# Antibody Fv variants against a molybdopterin synthase sulfur carrier subunit

The surface covered by the binder spans several strands, their adjoining loops and the C-terminal tail of the molybdopterin synthase sulfur carrier subunit from Chloroflexota. It mixes aromatic and aliphatic side chains with acidic and basic ones.

Target sequence: MTTVHVRLYAGLQDMIGARDIDMDLPAGATVARLREQLGQQYPVVQAFLPVLVCAVDEEYVPNEHVLREGDRVALIPPVSGGR

Starting Fv: VH: EVQLVESGGGLIQPGGSLRLSCAASGLTFSRSHFSWVRQAPGKGLEWVSVILTDGSTNYADSVKGRFTISRDNSKNTLYLQMNSLRAEDTAVYYCAREPPPGISWGQGTLVTVSS VL: DIQMTQSPSSLSASVGDRVTITCQASQDGGAILNWYQQKPGKAPKLLIYDTDSLQTGVPSRFSGSGSGTDFTFTISSLQPEDIATYYCQQLNEYSRTFGQGTRLEIK

Predicted complex (target, then binder):
């Protein structure tokens, strides 16, 4: 298992009720897997999953990016007030 | 360890052109968004333009059609091509790197547009 | 574009005072809201990001709060080195909008 530290920006904070969450992922999991698991744990964000921007350690990363233990992951919605 | 260094500022007459550069180090250039932000003497900060990691761009209305932002990932360098310059374009021009919390700013380069 | 209205435009306070600066967005965009400090002749320095998160290395006397369209920046006990102009900034997908700035001086 790999634990990552997820920072939620803008409206995601309100939808999930937290600014920071820890997520446990299978070893070797990618950003794509993190998006999927986020939607399973927090169904309210499922509509945003395809459009979230992901940064790891202050760099934007693609869905294929492999996550490591202790990574600091930022999830940024594409438009503030956009629906 | 992120460093951003602007260059290319100077004195230019109205209607003229300048090209600004921003040399970046201590970062993964291709995985960063970059902005130009300007500040007229004695005035506040004004965003000018952004270029995203995928090369897409956007501009403030005040410069749209006159300024072009671009990037060269092989040289770790950001550019601002400024055409049809006006006196109101007189400012210190900063480059800035995103995302938060890793936002970094250069020290700025002065552009003076005056007859 | 979202307009940012910052208040006051200038402020004079004594060392040790609590200082409060406000910023109001023209619409609730759910955008990221940052606070910057700028000293004369220097680039802006990020103090607070995403409403209330303290940037690494920034003293704890600085704080931020707010939601929706109304945001507040606070210095709990003003120090002489806090003389600067302060800016809020809202980021959305396509643009970044700054408030007009608040010039802070010591009495």

All structures and changes in binding described here were computed, and none was checked by experiment. Binder residues carry H: (heavy chain) or L: (light chain), target residues carry no prefix, and numbering is sequential along each chain. Each mutant was compared with the template, the best design up to that point.

## 1. H:P99M and H:P101D

Two CDR-H3 prolines were replaced. Their contacts were unknown because the starting design could not be placed reliably on the target.

The mutant ranked far higher and became the template. H:M99 packed against E58, E59 and Y60, suggesting that its long, flexible side chain helped seat the loop. H:D101 lay near the like-charged E58, normally a liability. Neither swap could be credited alone.

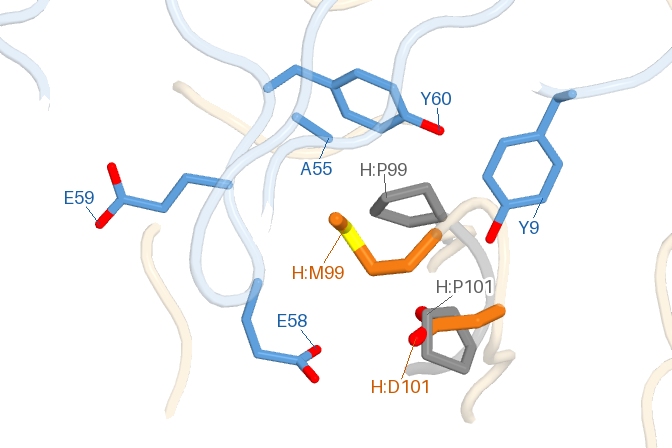
H:P99M and H:P101D near E58, E59 and Y60, with old side chains gray, new ones orange and target residues blue. Dashes in these pictures mark polar contacts in a single prediction; only those that persist from model to model count as bonds in the text.

## 2. H:P100A and L:I32V

Both swaps trimmed nonpolar side chains. H:P100 had rested on Y9, A55, Y60 and I76, and L:I32 in CDR-L1 on Y9.

Predicted binding was much weaker, and no reliable pose emerged. Reduced packing around Y9 or a looser CDR-H3 may have been responsible.

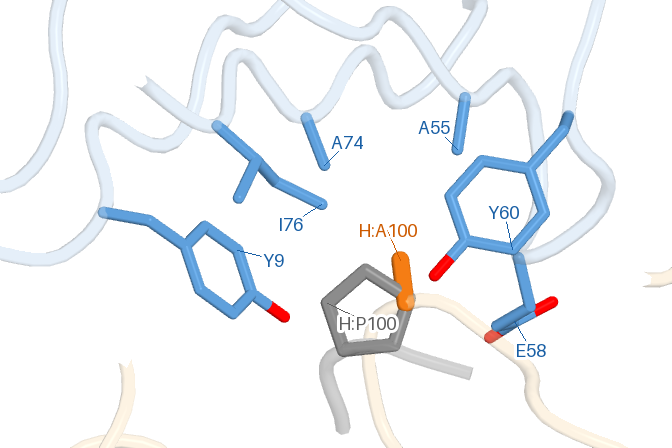
H:P100A beside Y9, A55, Y60 and I76.

## 3. H:M99P and H:P100I

Proline returned in place of H:M99, which had covered E58, E59 and Y60. Isoleucine replaced H:P100 on the patch formed by Y9, A55, Y60 and I76.

The calculation strongly disfavored this pair, and the binding mode became uncertain. Shifting the proline by one position probably reshaped the loop while also removing the methionine's packing.

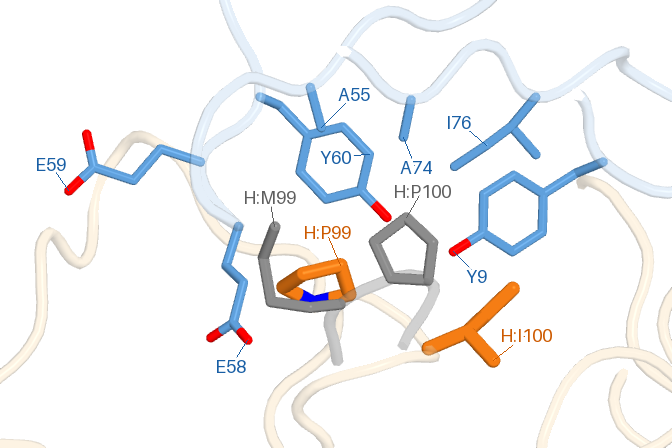
H:M99P and H:P100I with Y9, E58, E59, Y60 and I76.

## 4. H:H33W and H:L52Y

Large aromatics entered CDR-H1 and CDR-H2. H:H33 had packed on Y60, whereas H:L52 had no persistent target contact.

The mutant was superior by the score, and both swaps were carried forward. H:W33 retained Y60 and also reached V53, plausibly because its larger ring covered more nonpolar surface. H:Y52 made no lasting contact in this model, and its contribution was not isolated.

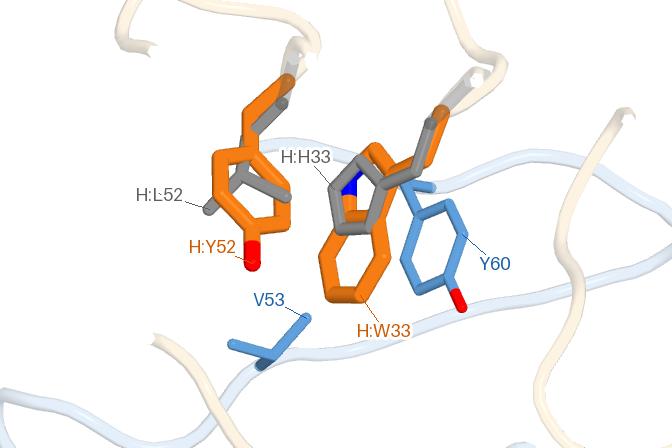
H:H33W and H:L52Y with V53 and Y60.

## 5. L:Y49L

Leucine replaced a light-chain framework tyrosine that had packed against Y9.

This single swap ranked far lower. The leucine only grazed Y9, and L:D50 lost its salt bridge to R7. New hydrogen bonds, from H:R97 to the E58 backbone and from the H:P100 backbone to Y9, did not compensate. The flat tyrosine ring probably supported this edge of the interface better than a shorter, branched side chain.

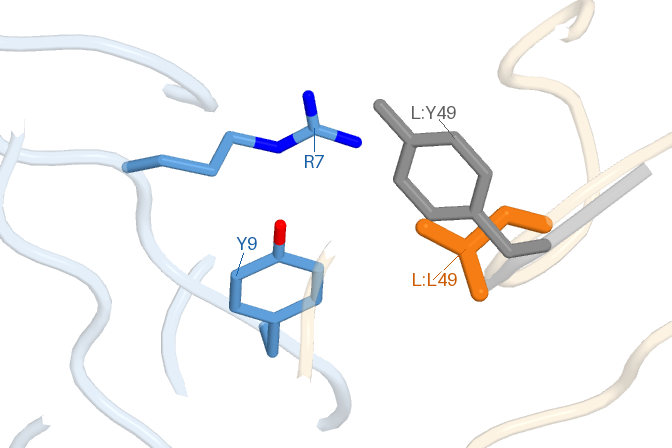
L:Y49L next to R7 and Y9.

## 6. H:P100I and H:I103G

Both swaps lay in CDR-H3, where H:P100 had touched Y9, A55, Y60 and I76, and H:I103 had no consistent partner on the target.

The mutant was markedly inferior by the score. H:I100 kept Y9 and I76 and hydrogen-bonded to Y60 through its backbone, but no longer packed on A55 or Y60. H:G103 made no stable contact. H:M99 lost E59, and L:D50 lost its hydrogen bond to the A10 backbone. Removing a proline while adding a glycine may have left the loop too flexible.

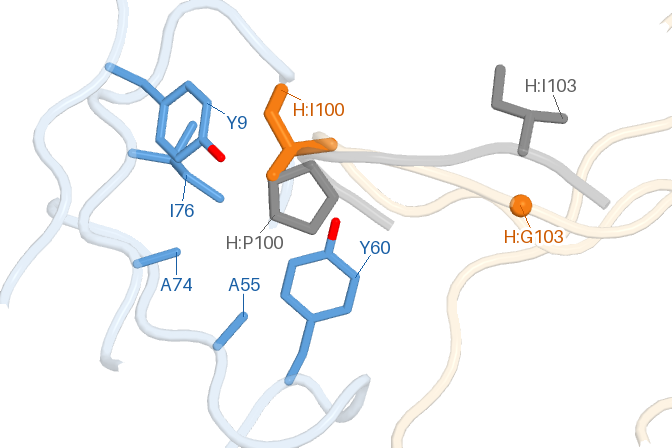
H:P100I and H:I103G with Y9, A55, Y60 and I76.

## 7. H:P100L

Leucine alone was substituted for the proline lying against Y9, A55, Y60 and I76.

Predicted binding was far weaker, with no dependable pose. Hydrophobicity was thus insufficient here. The site appeared to need proline's compact ring, its restraint on the backbone, or both.

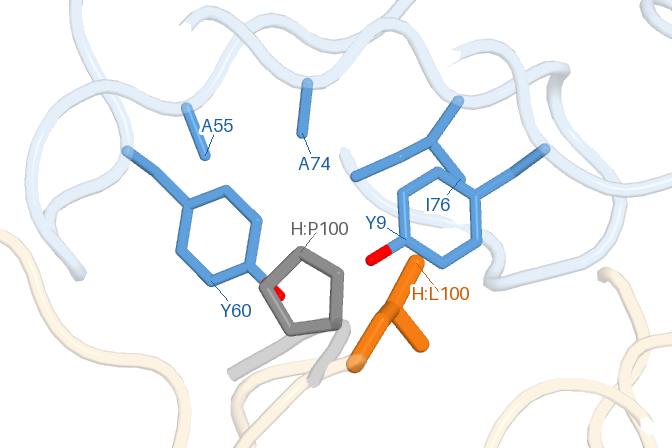
H:P100L among Y9, A55, Y60, A74 and I76.

## 8. H:D101F and L:S53T

H:D101 had sat close to the like-charged E58, and L:S53 in CDR-L2 had hydrogen-bonded to R7 and R19.

The ranking was essentially unchanged, and the template was retained. In a shifted pose, H:F101 packed on D57, R72, V73 and A74, while L:T53 bonded only to R7. H:R97 gained a hydrogen bond to the E58 backbone, and L:D50 traded its A10 bond for bonds to Y9 and R19. H:P100 lost I76 and L:Y49 lost Y9. Gains and losses apparently balanced, so packing by L:Y49 was not indispensable in every pose.

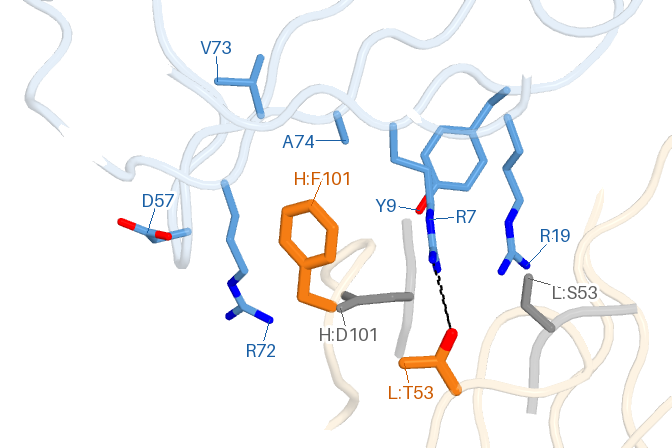
H:D101F and L:S53T with R7, R19, D57, R72, V73 and A74.

## 9. H:P100N and L:S53Y

A polar amide replaced the proline packed on Y9, A55, Y60 and I76. Tyrosine replaced the serine bonded to R7 and R19.

The pair was heavily disfavored by the calculation. H:N100 hydrogen-bonded to Y9 and, through its backbone, to Y60, but packed only on Y9 and I76. L:Y53 lay against both arginines and bonded to R19. Given mutant 7, losing the proline was the likelier cause, with the new hydrogen bonds unable to offset it.

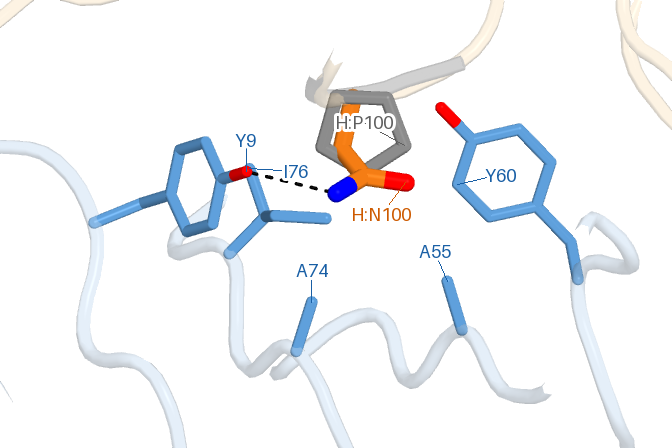
H:P100N facing Y9, A55, Y60 and I76.

## 10. L:S53P and L:Y94G

L:S53 had hydrogen-bonded to R7 and R19, and L:Y94 in CDR-L3 had leaned on the terminal R83.

Predicted binding was stronger, making this mutant the template. L:P53 packed on R19, and L:G94 formed a main-chain hydrogen bond with V79. H:W33 gained packing on S80, H:Y52 bonded to the S80 backbone, and L:I32 moved from Y9 to V79. The salt bridge between L:D50 and R7 was lost. Removing the bulky tyrosine may have let the target's tail settle against the binder, although the swaps were not tested separately.

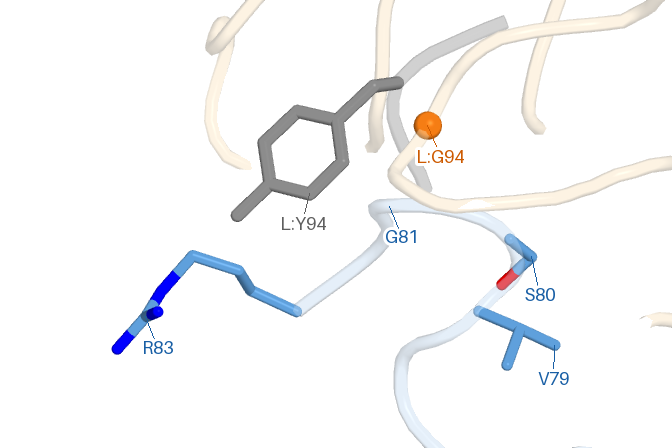
L:Y94G alongside V79, S80, G81 and R83.

## 11. H:R31G and L:D50L

Two charged residues were removed. H:R31 in CDR-H1 had packed on E59 and Y60, with a salt bridge to E59 and a main-chain bond to Y60. L:D50 in CDR-L2 had packed on Y9 and R19, bonded to the A10 backbone, and held R19 by a salt bridge and a backbone hydrogen bond.

The mutant ranked much lower and docked differently. H:G31 had no lasting contact, and L:L50 packed on M15. Losing complementary charges on both chains probably undermined the original orientation.

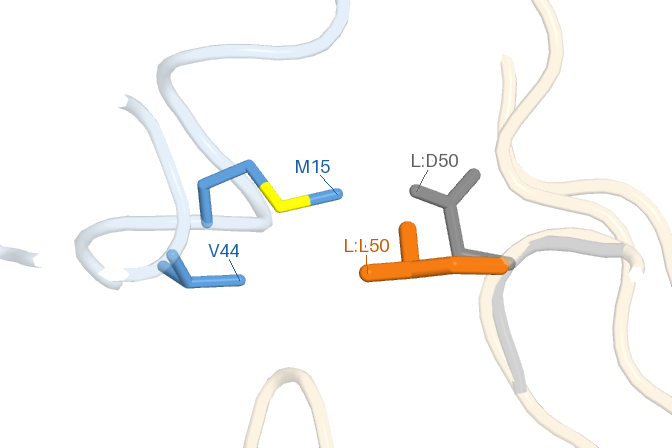
L:D50L with M15 and V44, the template superposed on the mutant's pose.

## 12. H:Y52L and H:D101P

Both positions reverted to their starting residues. H:Y52 had bonded to the S80 backbone and packed along S80, G81 and G82, while H:D101 had remained near E58.

By the score, the reversion was far inferior, and it yielded no trustworthy pose. Leucine could not supply the tyrosine's hydroxyl, and proline may have distorted CDR-H3. Any relief of repulsion from E58 was evidently insufficient.

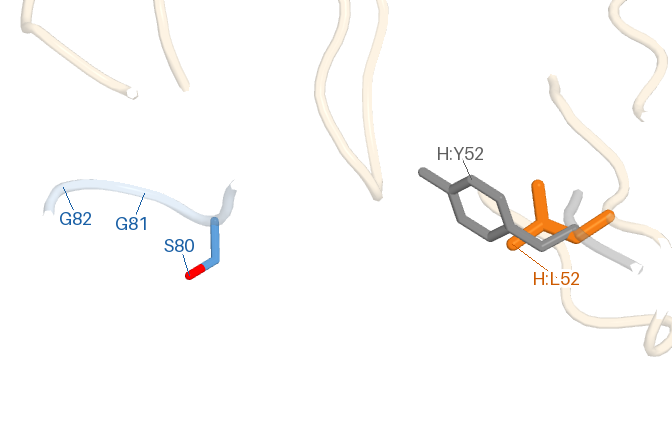
H:Y52L beside S80, G81 and G82.

## 13. H:P100R and L:L91F

Larger side chains replaced H:P100, then packed on Y9, A55, Y60, A74 and I76, and L:L91 in CDR-L3, which had only brushed V79 and S80.

The calculation disfavored the mutant by a wide margin and could not place it with confidence. A long, charged arginine probably suited the largely nonpolar proline site poorly. The phenylalanine's effect remained unresolved.

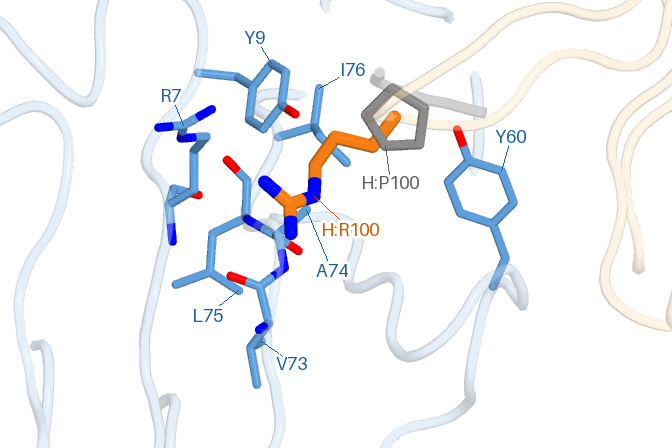
H:P100R with Y9, Y60, A74 and I76, the mutant superposed on the template's pose.

## 14. H:T28I and L:R96K

H:T28 in CDR-H1 had packed on and hydrogen-bonded to E59. L:R96 in CDR-L3 had bonded to the S80 backbone.

Much weaker binding was predicted. The pose shifted, leaving H:I28 without a regular contact and L:K96 in a salt bridge with D14. H:W33 and H:Y52 both lost S80, and H:D101 left E58. Isoleucine lacks threonine's hydroxyl, and lysine may not have reproduced arginine's hydrogen-bond geometry despite keeping its charge.

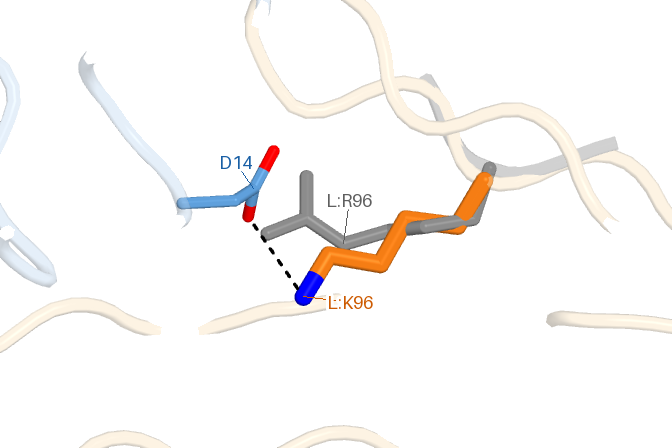
L:R96K with D14, the template superposed on the mutant's pose.

## 15. H:G102T

Threonine replaced a CDR-H3 glycine that had no sustained contact with the target.

The swap was favored by the calculation and entered the template. H:T102 made only glancing contact with E58, but H:D101 was no longer close to that acid. In CDR-H2, H:T53 gained a hydrogen bond to the R83 backbone and H:D54 packed on R83. The benefit was probably indirect, perhaps arising from a stiffer loop that eased the repulsion.

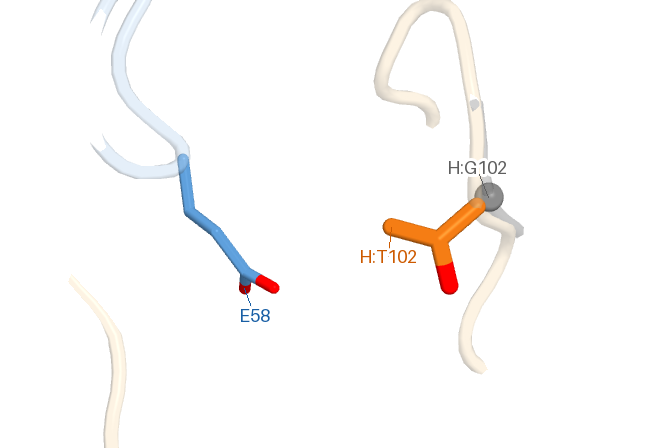
H:G102T next to E58.

## 16. H:R31E and H:R97Y

H:R31 had formed a salt bridge with E59 and a main-chain bond with Y60. H:R97 in CDR-H3 had formed a salt bridge with E58.

This mutant ranked far below the template. It adopted another pose, in which neither new residue kept a target contact. Removing both positive charges and adding a negative one likely made the heavy chain incompatible with the acidic loop.

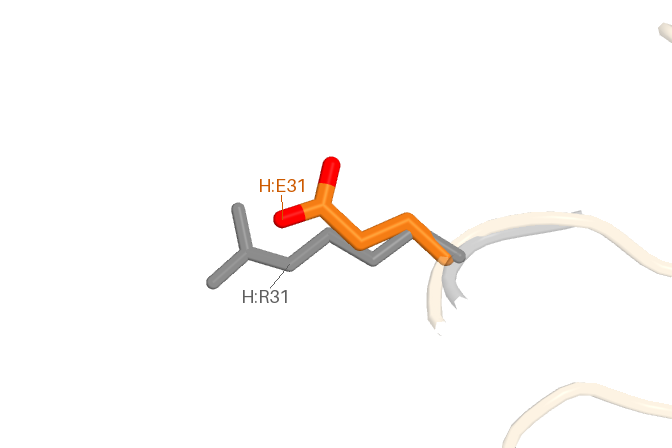
H:R31E, with the template superposed on the mutant's pose and no target residue near enough to draw.

## The final design and the target's preferences

Mutant 15 was the best design overall. It ranked far above the start and had a confidently predicted interface, carrying H:H33W, H:L52Y, H:P99M, H:P101D, H:G102T, L:S53P and L:Y94G.

Final Fv: VH: EVQLVESGGGLIQPGGSLRLSCAASGLTFSRSWFSWVRQAPGKGLEWVSVIYTDGSTNYADSVKGRFTISRDNSKNTLYLQMNSLRAEDTAVYYCAREMPDTISWGQGTLVTVSS VL: DIQMTQSPSSLSASVGDRVTITCQASQDGGAILNWYQQKPGKAPKLLIYDTDPLQTGVPSRFSGSGSGTDFTFTISSLQPEDIATYYCQQLNEGSRTFGQGTRLEIK

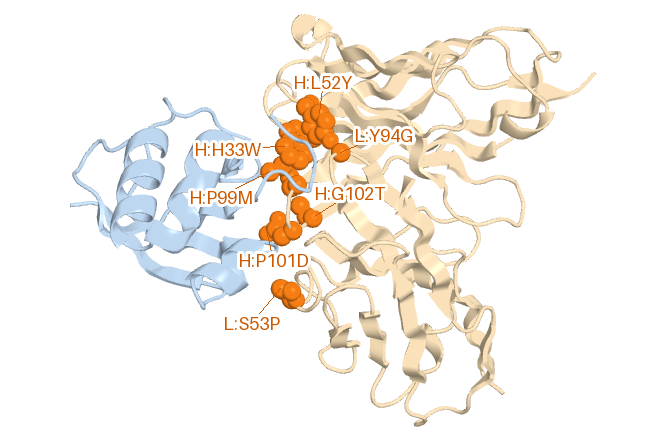
The final complex, with the target pale blue, the binder pale orange and side chains differing from the start as orange spheres.

The predictions favored a compact proline at H:100 on the patch of Y9, A55, Y60, A74 and I76. Around it, they favored the nonpolar H:M99 and H:W33 against Y60 and the aromatic L:Y49 against Y9. The charged flanks were matched by H:R97 at E58, H:R31 and the hydroxyl of H:T28 at E59, and L:D50 and L:D52 at R19.

The V79–R83 tail was held largely through its backbone, by the side chains of H:Y52, H:T53 and L:R96 and the main chain of L:E93 and L:G94. Glycine at L:94, proline at L:53 and threonine at H:102 belonged to the preferred designs, though only the threonine was tested alone.

The predictions argued against replacing H:P100, shrinking L:Y49, stripping the complementary charges or removing hydrogen-bond partners of the tail. Most of these lessons came from paired swaps, with only H:P100L and L:Y49L isolated as losses.